The target was a DUF45 domain-containing protein from Muribaculaceae, possibly a single domain of a larger chain. Its site combined an exposed strand, an adjoining loop, and a helix bearing both aliphatic and basic side chains.

Target sequence: MSEAKLVEFPDLGTVRIAFRNNTSRISARWKDGIVSVSAPAGMDFNEILRTIERFTPRLMSLRKDVTYREGVMEFEGITFEIRRQSVCPGKVLGSIMMPRAFIEVGVSLDMDDIDVKRAISRIMCRIALKVADKVLLPGARKLAAELNRRPAEWGIMRGHSTLGRCSGSGVIHLSYVLVFMPQELRDYIVCHELAHLEEMSHSKRFHAICDKLCSGRAAELERKLKAYRWPIIKM

Starting minibinder, 79 residues: MKDEDSDTFRKFYDLEDFERFLEREFRELIRERLKENPDFDLEELRKMERDFREFIERYRRLFEDSNGNDDPYIFMVSV

The predicted pose of the binder on its target:
């Protein structure tokens, strides 16, 4: 008797669904290259499928497994150093004194454990959010000035899937996660939003403006962005 | 990530509050070690105390290096 069903999803691909008597909750994780789902026996199958669809953004963010080790991660404008500590052995501590951030992982914690990785990532994200305006906005303003573009205002936003936004009134927001990107990709996002000052839709005209602002490199930079391996677990 | 579990995430802005928290954690850690290992001895306690003092001193230096515009924050996740 088969213990599981295989179902194809547009973004996730093959998903393995196992039915359990000892749980009331649906859970999902990547295992052996496919999504593995545990669901309560007797739960409506369409509800399981809808729940998996709701999980898809989170599961896609976890597809590129992150590895953390003691040492320094360098980004433009800030460094994150991972250390061990024995004072709070079951806790992950984060601190920031610009331009240095410290992540101190309790000695009892296994950095290969997904829950520990999530804790490290969460602290990295909270630090980045705290300092994103100082790390990102001076460079963005300078680039806009060099390109003779003048947004009405600049801000930071929390989105992970949307990396930048330009309102109809010319207010540009950059996601705090750009802290974790190399300067050329940060600049690409800025140029993309600056192009919206002239063309709000993603028309042929917009793409011509954006590519001109990127010195003809828009397609190259978009490929680099899509392939970028994030040092955080994006939610 | 367990966004709904606020008990797993904590922020310290005040060094004095963080130090009080660490002092409580240190005493609880010693209490737990005595339960787990009845042969817990003075040398092990001295090592734990040195580690604790060195840890706190690092954070004190961190806060002393603050210029007021970039006040340090301390974040914690319980795993």
């Amino acid at each position: 008797m088969s213990e599981a069903k295989l179902v194809e999803f547009p973004d996730l691909g093959t998903v393995r669904i196992a039915f359990r008597n000892n749980t009331s909750r649906i859970s999902a994780r990547w295992k052996d290259g496919i999504v593995s789902v545990s669901a309560p026996a007797g739960m409506d199958f369409n509800e399981i499928l809808r729940t998996i669809e709701r999980f898809t953004p989170r599961l896609m963010s976890l597809r590129k497994d992150v590895t953390y080790r003691e040492g320094v991660m360098e980004f433009e404008g800030i460094t994150f150093e991972i250390r061990r500590q024995s004072v709070c052995p079951g806790k992950v501590l984060g601190s920031i004194m610009m331009p240095r951030a410290f992540i101190e992982v309790g000695v009892s914690l296994d950095m290969d454990d997904i829950d520990v990785k999530r804790a490290i990532s969460r602290i990295m994200c909270r630090i980045a959010l705290k300092v994103a305006d100082k790390v990102l906005l001076p460079g963005a303003r300078k680039l806009a000035a060099e390109l003779n573009r003048r947004p009405a205002e600049w801000g930071i936003m929390r989105g992970h899937s949307t990396l930048g936004r330009c309102s109809g009134s010319g207010v540009i927001h950059l996601s705090y996660v750009l802290v974790f990107m190399p300067q050329e990709l940060r600049d690409y996002i800025v140029c993309h939003e600056l192009a919206h000052l002239e063309e709000m839709s993603h028309s042929k005209r917009f793409h011509a403006i954006c590519d001109k602002l990127c010195s003809g490199r828009a397609a190259e930079l978009e490929r680099k962005l899509k392939a970028y391996r994030w040092p955080i677990i994006k939610m | 990530m367990k966004d709904e579990d606020s008990d797993t995430f904590r922020k310290f802005y005040d060094l004095e509050d963080f130090e009080r928290f660490l002092e409580r954690e240190f005493r609880e850690l010693i209490r737990e070690r005595l339960k787990e290992n009845p042969d817990f001895d003075l040398e092990e306690l001295r090592k734990m105390e040195r580690d604790f003092r060195e840890f706190i001193e690092r954070y004190r230096r961190l806060f002393e290096d603050s210029n007021g515009n970039d006040d340090p924050y301390i974040f914690m996740v319980s795993v």

The structures and binding effects described here were predicted, and none is an experimental finding.

In the starting design, binder residues F75, V77 and S78's neighbour V79 formed backbone hydrogen bonds with target G94, V92 and G90, respectively. The binder's helices lay against the target's strands and the loop around V87. Below, residues numbered up to 79 belong to the binder, and higher numbers to the target.

## Mutant 1: L62->M

L62, in the binder's second helix, rested against target M97. With L62->M, predicted binding came out about equal to that of the starting design, which remained the running best. Methionine kept that contact and also reached S95, while binder V79 lost touch with target V116.

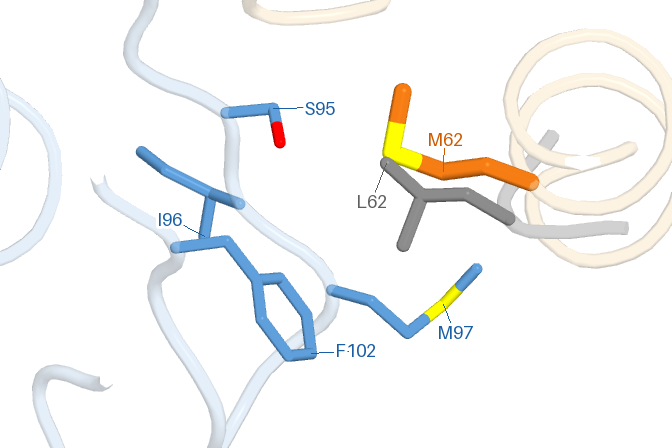
L62->M near target S95, I96, M97 and F102, with the old side chain gray, the new one orange and target residues blue. Each close-up shows one of several predicted models, with close polar atoms joined by dashes; some don't hold up in repeat predictions, and the text doesn't count them.

## Mutant 2: F55->M

F55, in the same helix, lay against target Q85, V87 and L93. The model suggested that F55->M left affinity higher than before, and this mutant became the running best. Methionine touched the same residues, so new partners did not explain the gain. Its flexible chain may have fitted this surface more comfortably than a rigid ring.

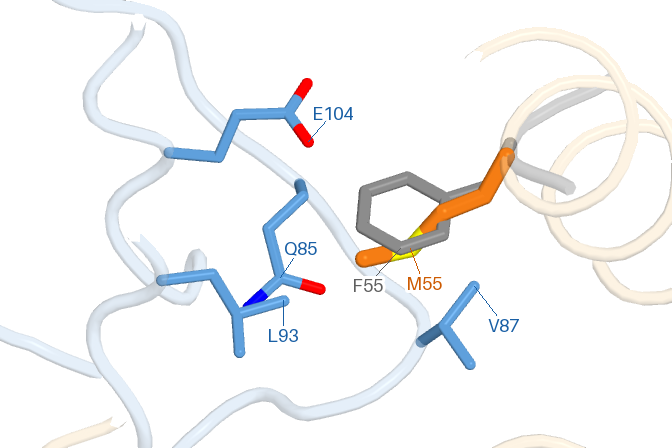
F55->M beside target Q85, V87, L93 and E104.

## Mutant 3: F75->E

F75, on the binder's second strand, paired with target G94 and leaned on R126 and I127. F75->E was predicted to be a wash and was not kept. Glutamate preserved the backbone bond and formed a salt bridge with R126 but lost I127. Binder D5 also paired with R126, and Y73 met target I96. The electrostatic gains may have offset the lost hydrophobic contact.

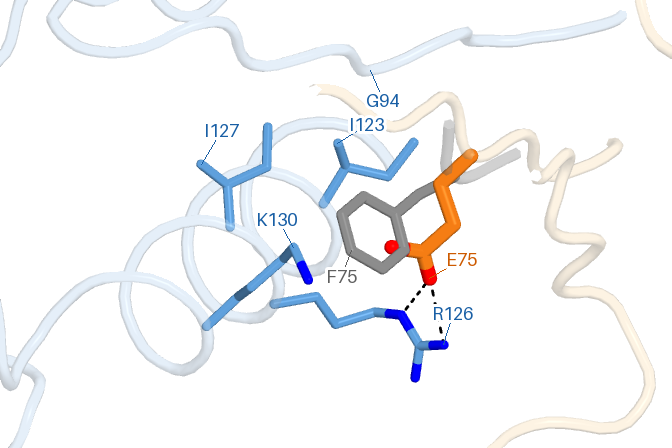
F75->E with target G94, I123, R126, I127 and K130.

## Mutant 4: Y73->R

Y73, on the same strand, rested against target K130. With Y73->R, modelled binding came out stronger than for the running best, and the replacement was carried forward. Arginine only grazed target G94, S95 and I96, but binder L29 gained contact with V87, and F75 with K130. The benefit may have been indirect, since arginine's own contacts hardly explained it.

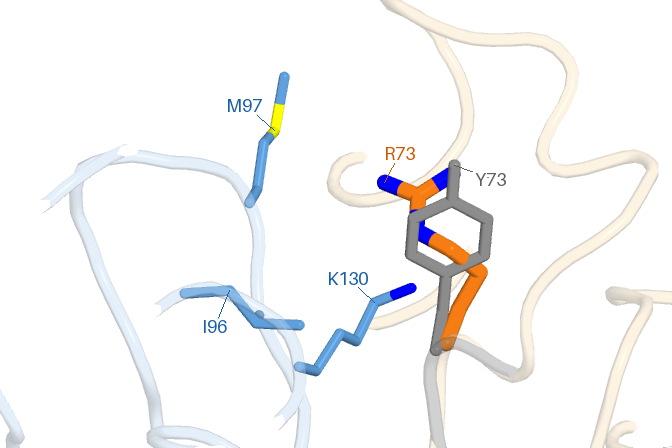
Y73->R near target I96, M97 and K130.

## Mutant 5: Y59->F/R61->K/L62->F/P72->Q

In the binder's second helix, Y59 hydrogen-bonded to target E104, R61 brushed M97, and L62 rested on M97. The backbone of loop residue P72 bonded to K130. The model suggested that Y59->F/R61->K/L62->F/P72->Q left affinity far lower than before, and the set was discarded.

F59 touched S95 instead of E104, K61 had no steady partner, F62 met S95, M97 and F102, and Q72 bonded to R126. Binder R73 gained a backbone bond with I96, while the L29 and F75 contacts gained in the previous mutant disappeared. Removing the tyrosine hydroxyl, crowding position 62 or loosening the proline loop could each have been costly, but their effects could not be separated.

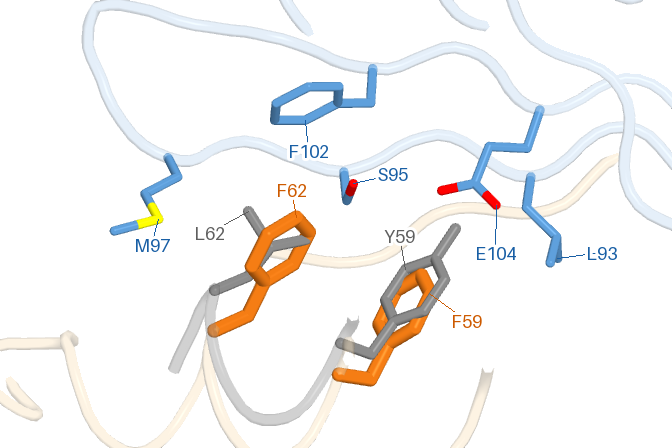
Y59->F/L62->F among target L93, S95, M97, F102 and E104.

## Mutant 6: D51->A

D51, in the binder's second helix, hydrogen-bonded to target S86. The prediction for D51->A was a probable wash, so aspartate stayed. Alanine only skimmed S86 and V87, suggesting that the hydrogen bond was worth little, as is common where water competes for the same groups.

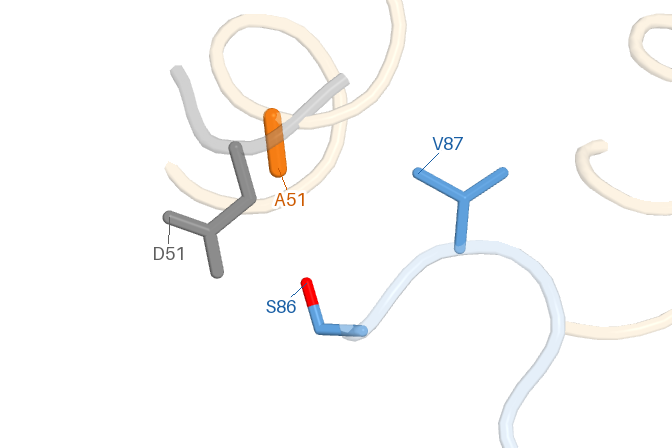
D51->A beside target S86 and V87.

## Mutant 7: D3->E

D3, in the binder's N-terminal loop, formed a salt bridge with target R122. With D3->E, computed binding was about equal to the running best, which stood. The longer side chain paired with R126 instead, apparently an even exchange of one arginine for another.

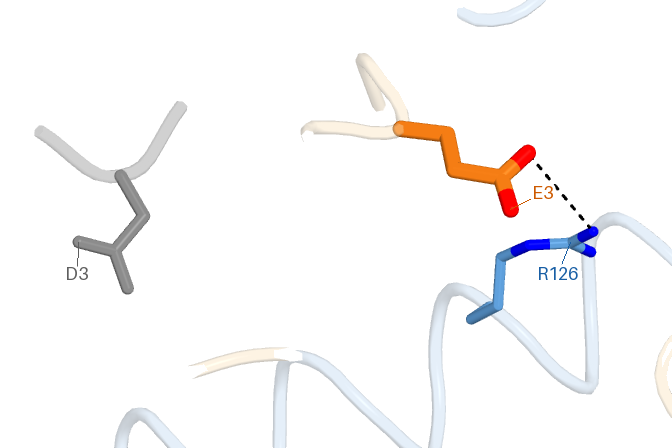
D3->E near target R126, with the old binder superimposed on the new pose.

## Mutant 8: F75->L

Binder F75 now touched target R126, I127 and K130, besides pairing with G94. The model suggested that F75->L left affinity where it was, and leucine was not adopted. It retained only G94 and R126. Elsewhere, binder F9, F21 and D71 gained contact with I123, C88 and K130, respectively, while L29 lost V87. These shifts may have compensated for the smaller side chain.

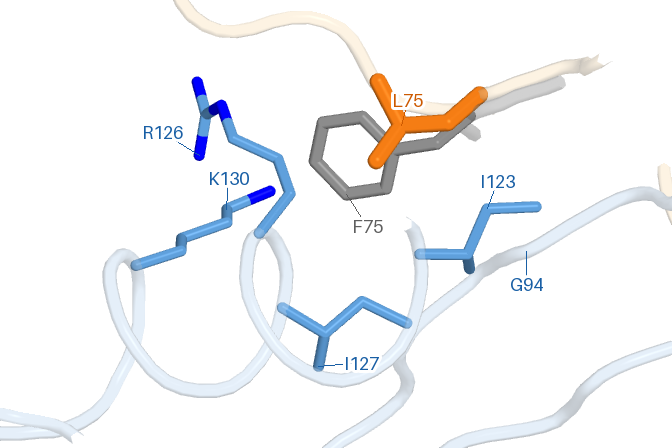
F75->L with target G94, I123, R126, I127 and K130.

## Mutant 9: F75->W

F75->W enlarged the ring that lay against target R126, I127 and K130. It was a probable wash in the model, leaving the running best unchanged. Tryptophan kept those partners and the G94 bond and added S95, I96 and I123, but binder P72 lost its bond to K130. The backbone pairing, shared by every variant here, may have mattered more than side-chain coverage.

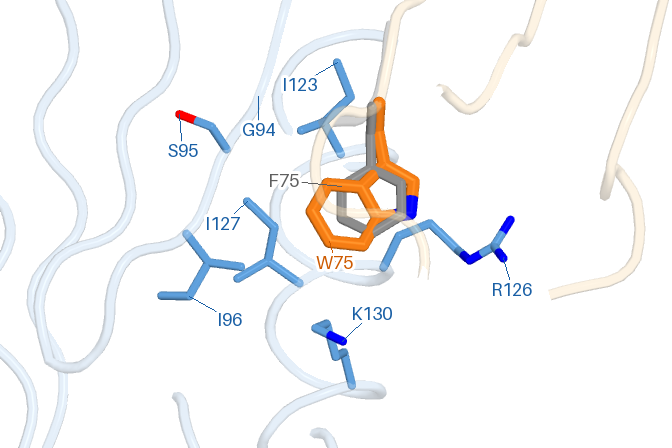
F75->W among target G94, S95, I96, I123, R126, I127 and K130.

## Mutant 10: D51->W

D51->W put a bulky ring in place of the binder aspartate bonded to target S86. With this replacement, predicted binding came out level with the running best, and D51 was retained. Tryptophan lay against S86, and binder F21 gained contact with C88. Since alanine had fared similarly, the position appeared indifferent to size and charge.

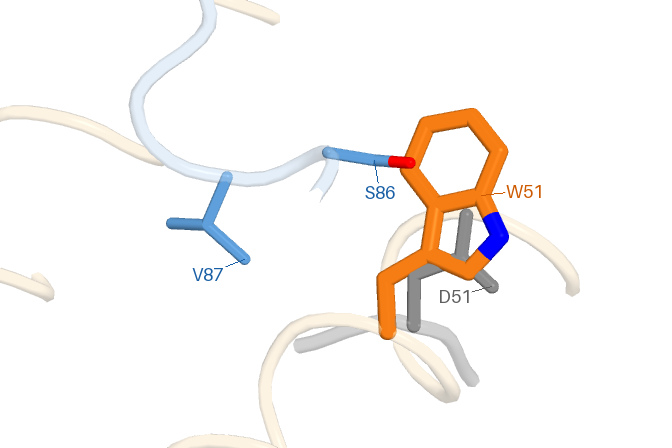
D51->W beside target S86 and V87.

## Mutant 11: D71->E

D71, in the loop before the binder's second strand, formed a salt bridge with target K130. The model suggested that D71->E left affinity unchanged, and it was not carried forward. Glutamate made the same bridge, so the loop and the flexible lysine probably absorbed the extra length.

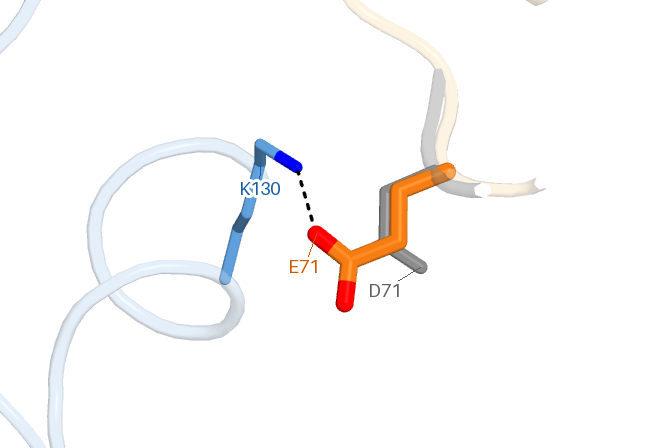
D71->E facing target K130.

## Mutant 12: D7->G/F26->H/I74->V/F75->Y

Binder D7, in a loop, and F26, in the first helix, had no steady target partners. On the second strand, I74 grazed target G94, while F75 paired with G94 and touched R126, I127 and K130. D7->G/F26->H/I74->V/F75->Y was predicted to be an improvement and became the running best.

G7 and H26 still made no lasting contact, and V74 lightly touched L93 and G94. Y75 kept G94, R126 and I127 and exchanged K130 for I123. Binder D71 settled against K130, R73 came close to that like charge, and L29 lost V87. Tyrosine may have sat better on the target helix, or the other replacements may have adjusted the binder's fold, but none was tested alone.

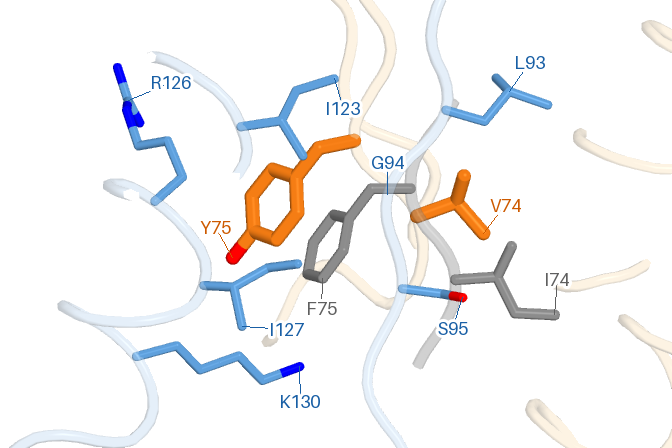
I74->V/F75->Y with target L93, G94, S95, I123, R126, I127 and K130.

## Mutant 13: F9->M

F9, on the binder's first strand, lay against target R122 and R126. With F9->M, modelled binding about matched the running best, so phenylalanine stayed. Methionine kept both arginines and added I123, while binder V79 regained V116. Either nonpolar side chain seemed able to cover the arginines' aliphatic stems.

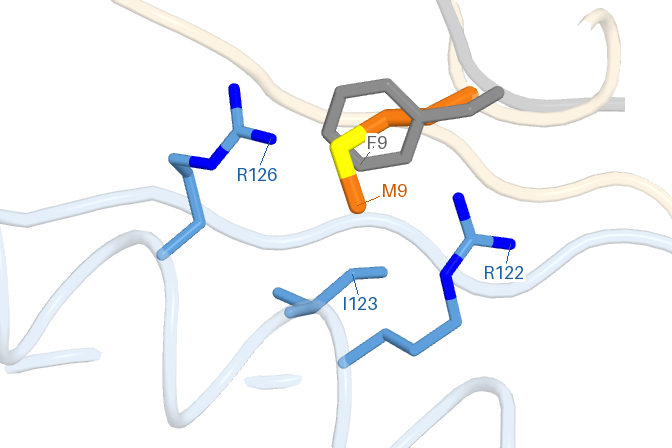
F9->M against target R122, I123 and R126.

## Mutant 14: P72->V

Binder P72 hydrogen-bonded through its backbone to target K130. The model suggested that P72->V left affinity where it was, and proline was kept. Valine made the same bond, which probably did not require the proline ring. Binder Y75 gained contact with K130 as D71 lost its packing there and R73 moved away, and M55 lost L93.

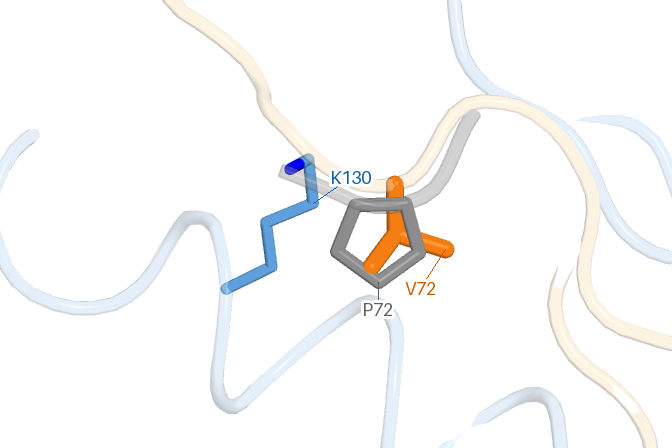
P72->V beside target K130.

## Mutant 15: S66->G

S66, in the loop after the binder's second helix, had no steady target contact in the running best. S66->G was computed to be a probable wash and was not adopted. Glycine found no partner either, so the interface presumably had little to gain or lose.

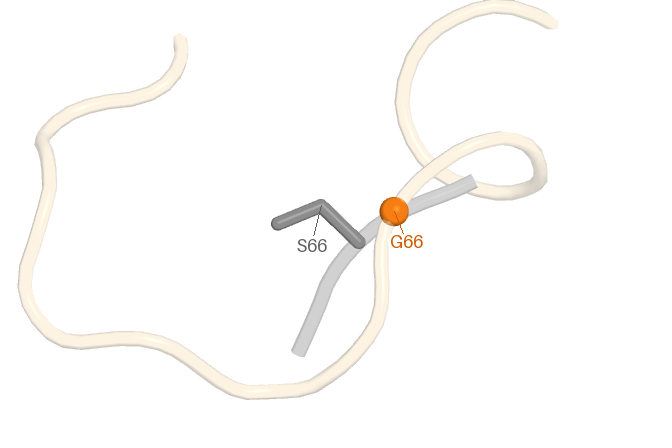
S66->G, with no target residue near enough to be drawn.

## The final design

Mutant 12 was the best overall, carrying D7->G/F26->H/F55->M/Y73->R/I74->V/F75->Y. It was predicted to bind far better than the starting design, and its interface was modelled with confidence.

Final sequence: MKDEDSGTFRKFYDLEDFERFLEREHRELIRERLKENPDFDLEELRKMERDFREMIERYRRLFEDSNGNDDPRVYMVSV

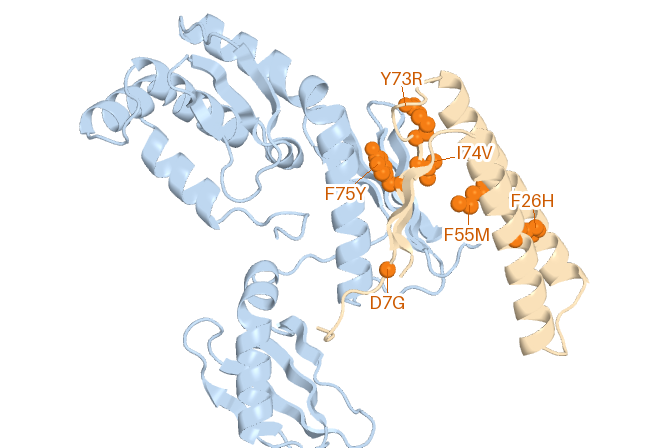
The final complex, with the target pale blue, the binder pale orange and side chains that differ from the start as orange spheres.

The predictions favored a binder strand paired with target G90, V92 and G94 through positions 79, 77 and 75, with nonpolar M76, V77 and V79 covering nearby side chains. Position 75 accepted aromatic, aliphatic and acidic residues, and tyrosine appeared in an improved design only alongside other replacements. Individually, the predictions favored flexible methionine over phenylalanine at 55, against target Q85, V87 and L93, and arginine over tyrosine at 73, for reasons that remained unclear.

The favored design also kept nonpolar residues at 9 and 62, an acid at 71 near target K130, and Y59 bonded to target E104. Positions 3, 51 and 66 tolerated the replacements tried. The predictions argued against changing 59, 61, 62 and 72 together as in mutant 5, and offered no reward for simply adding bulk at 51 or 75.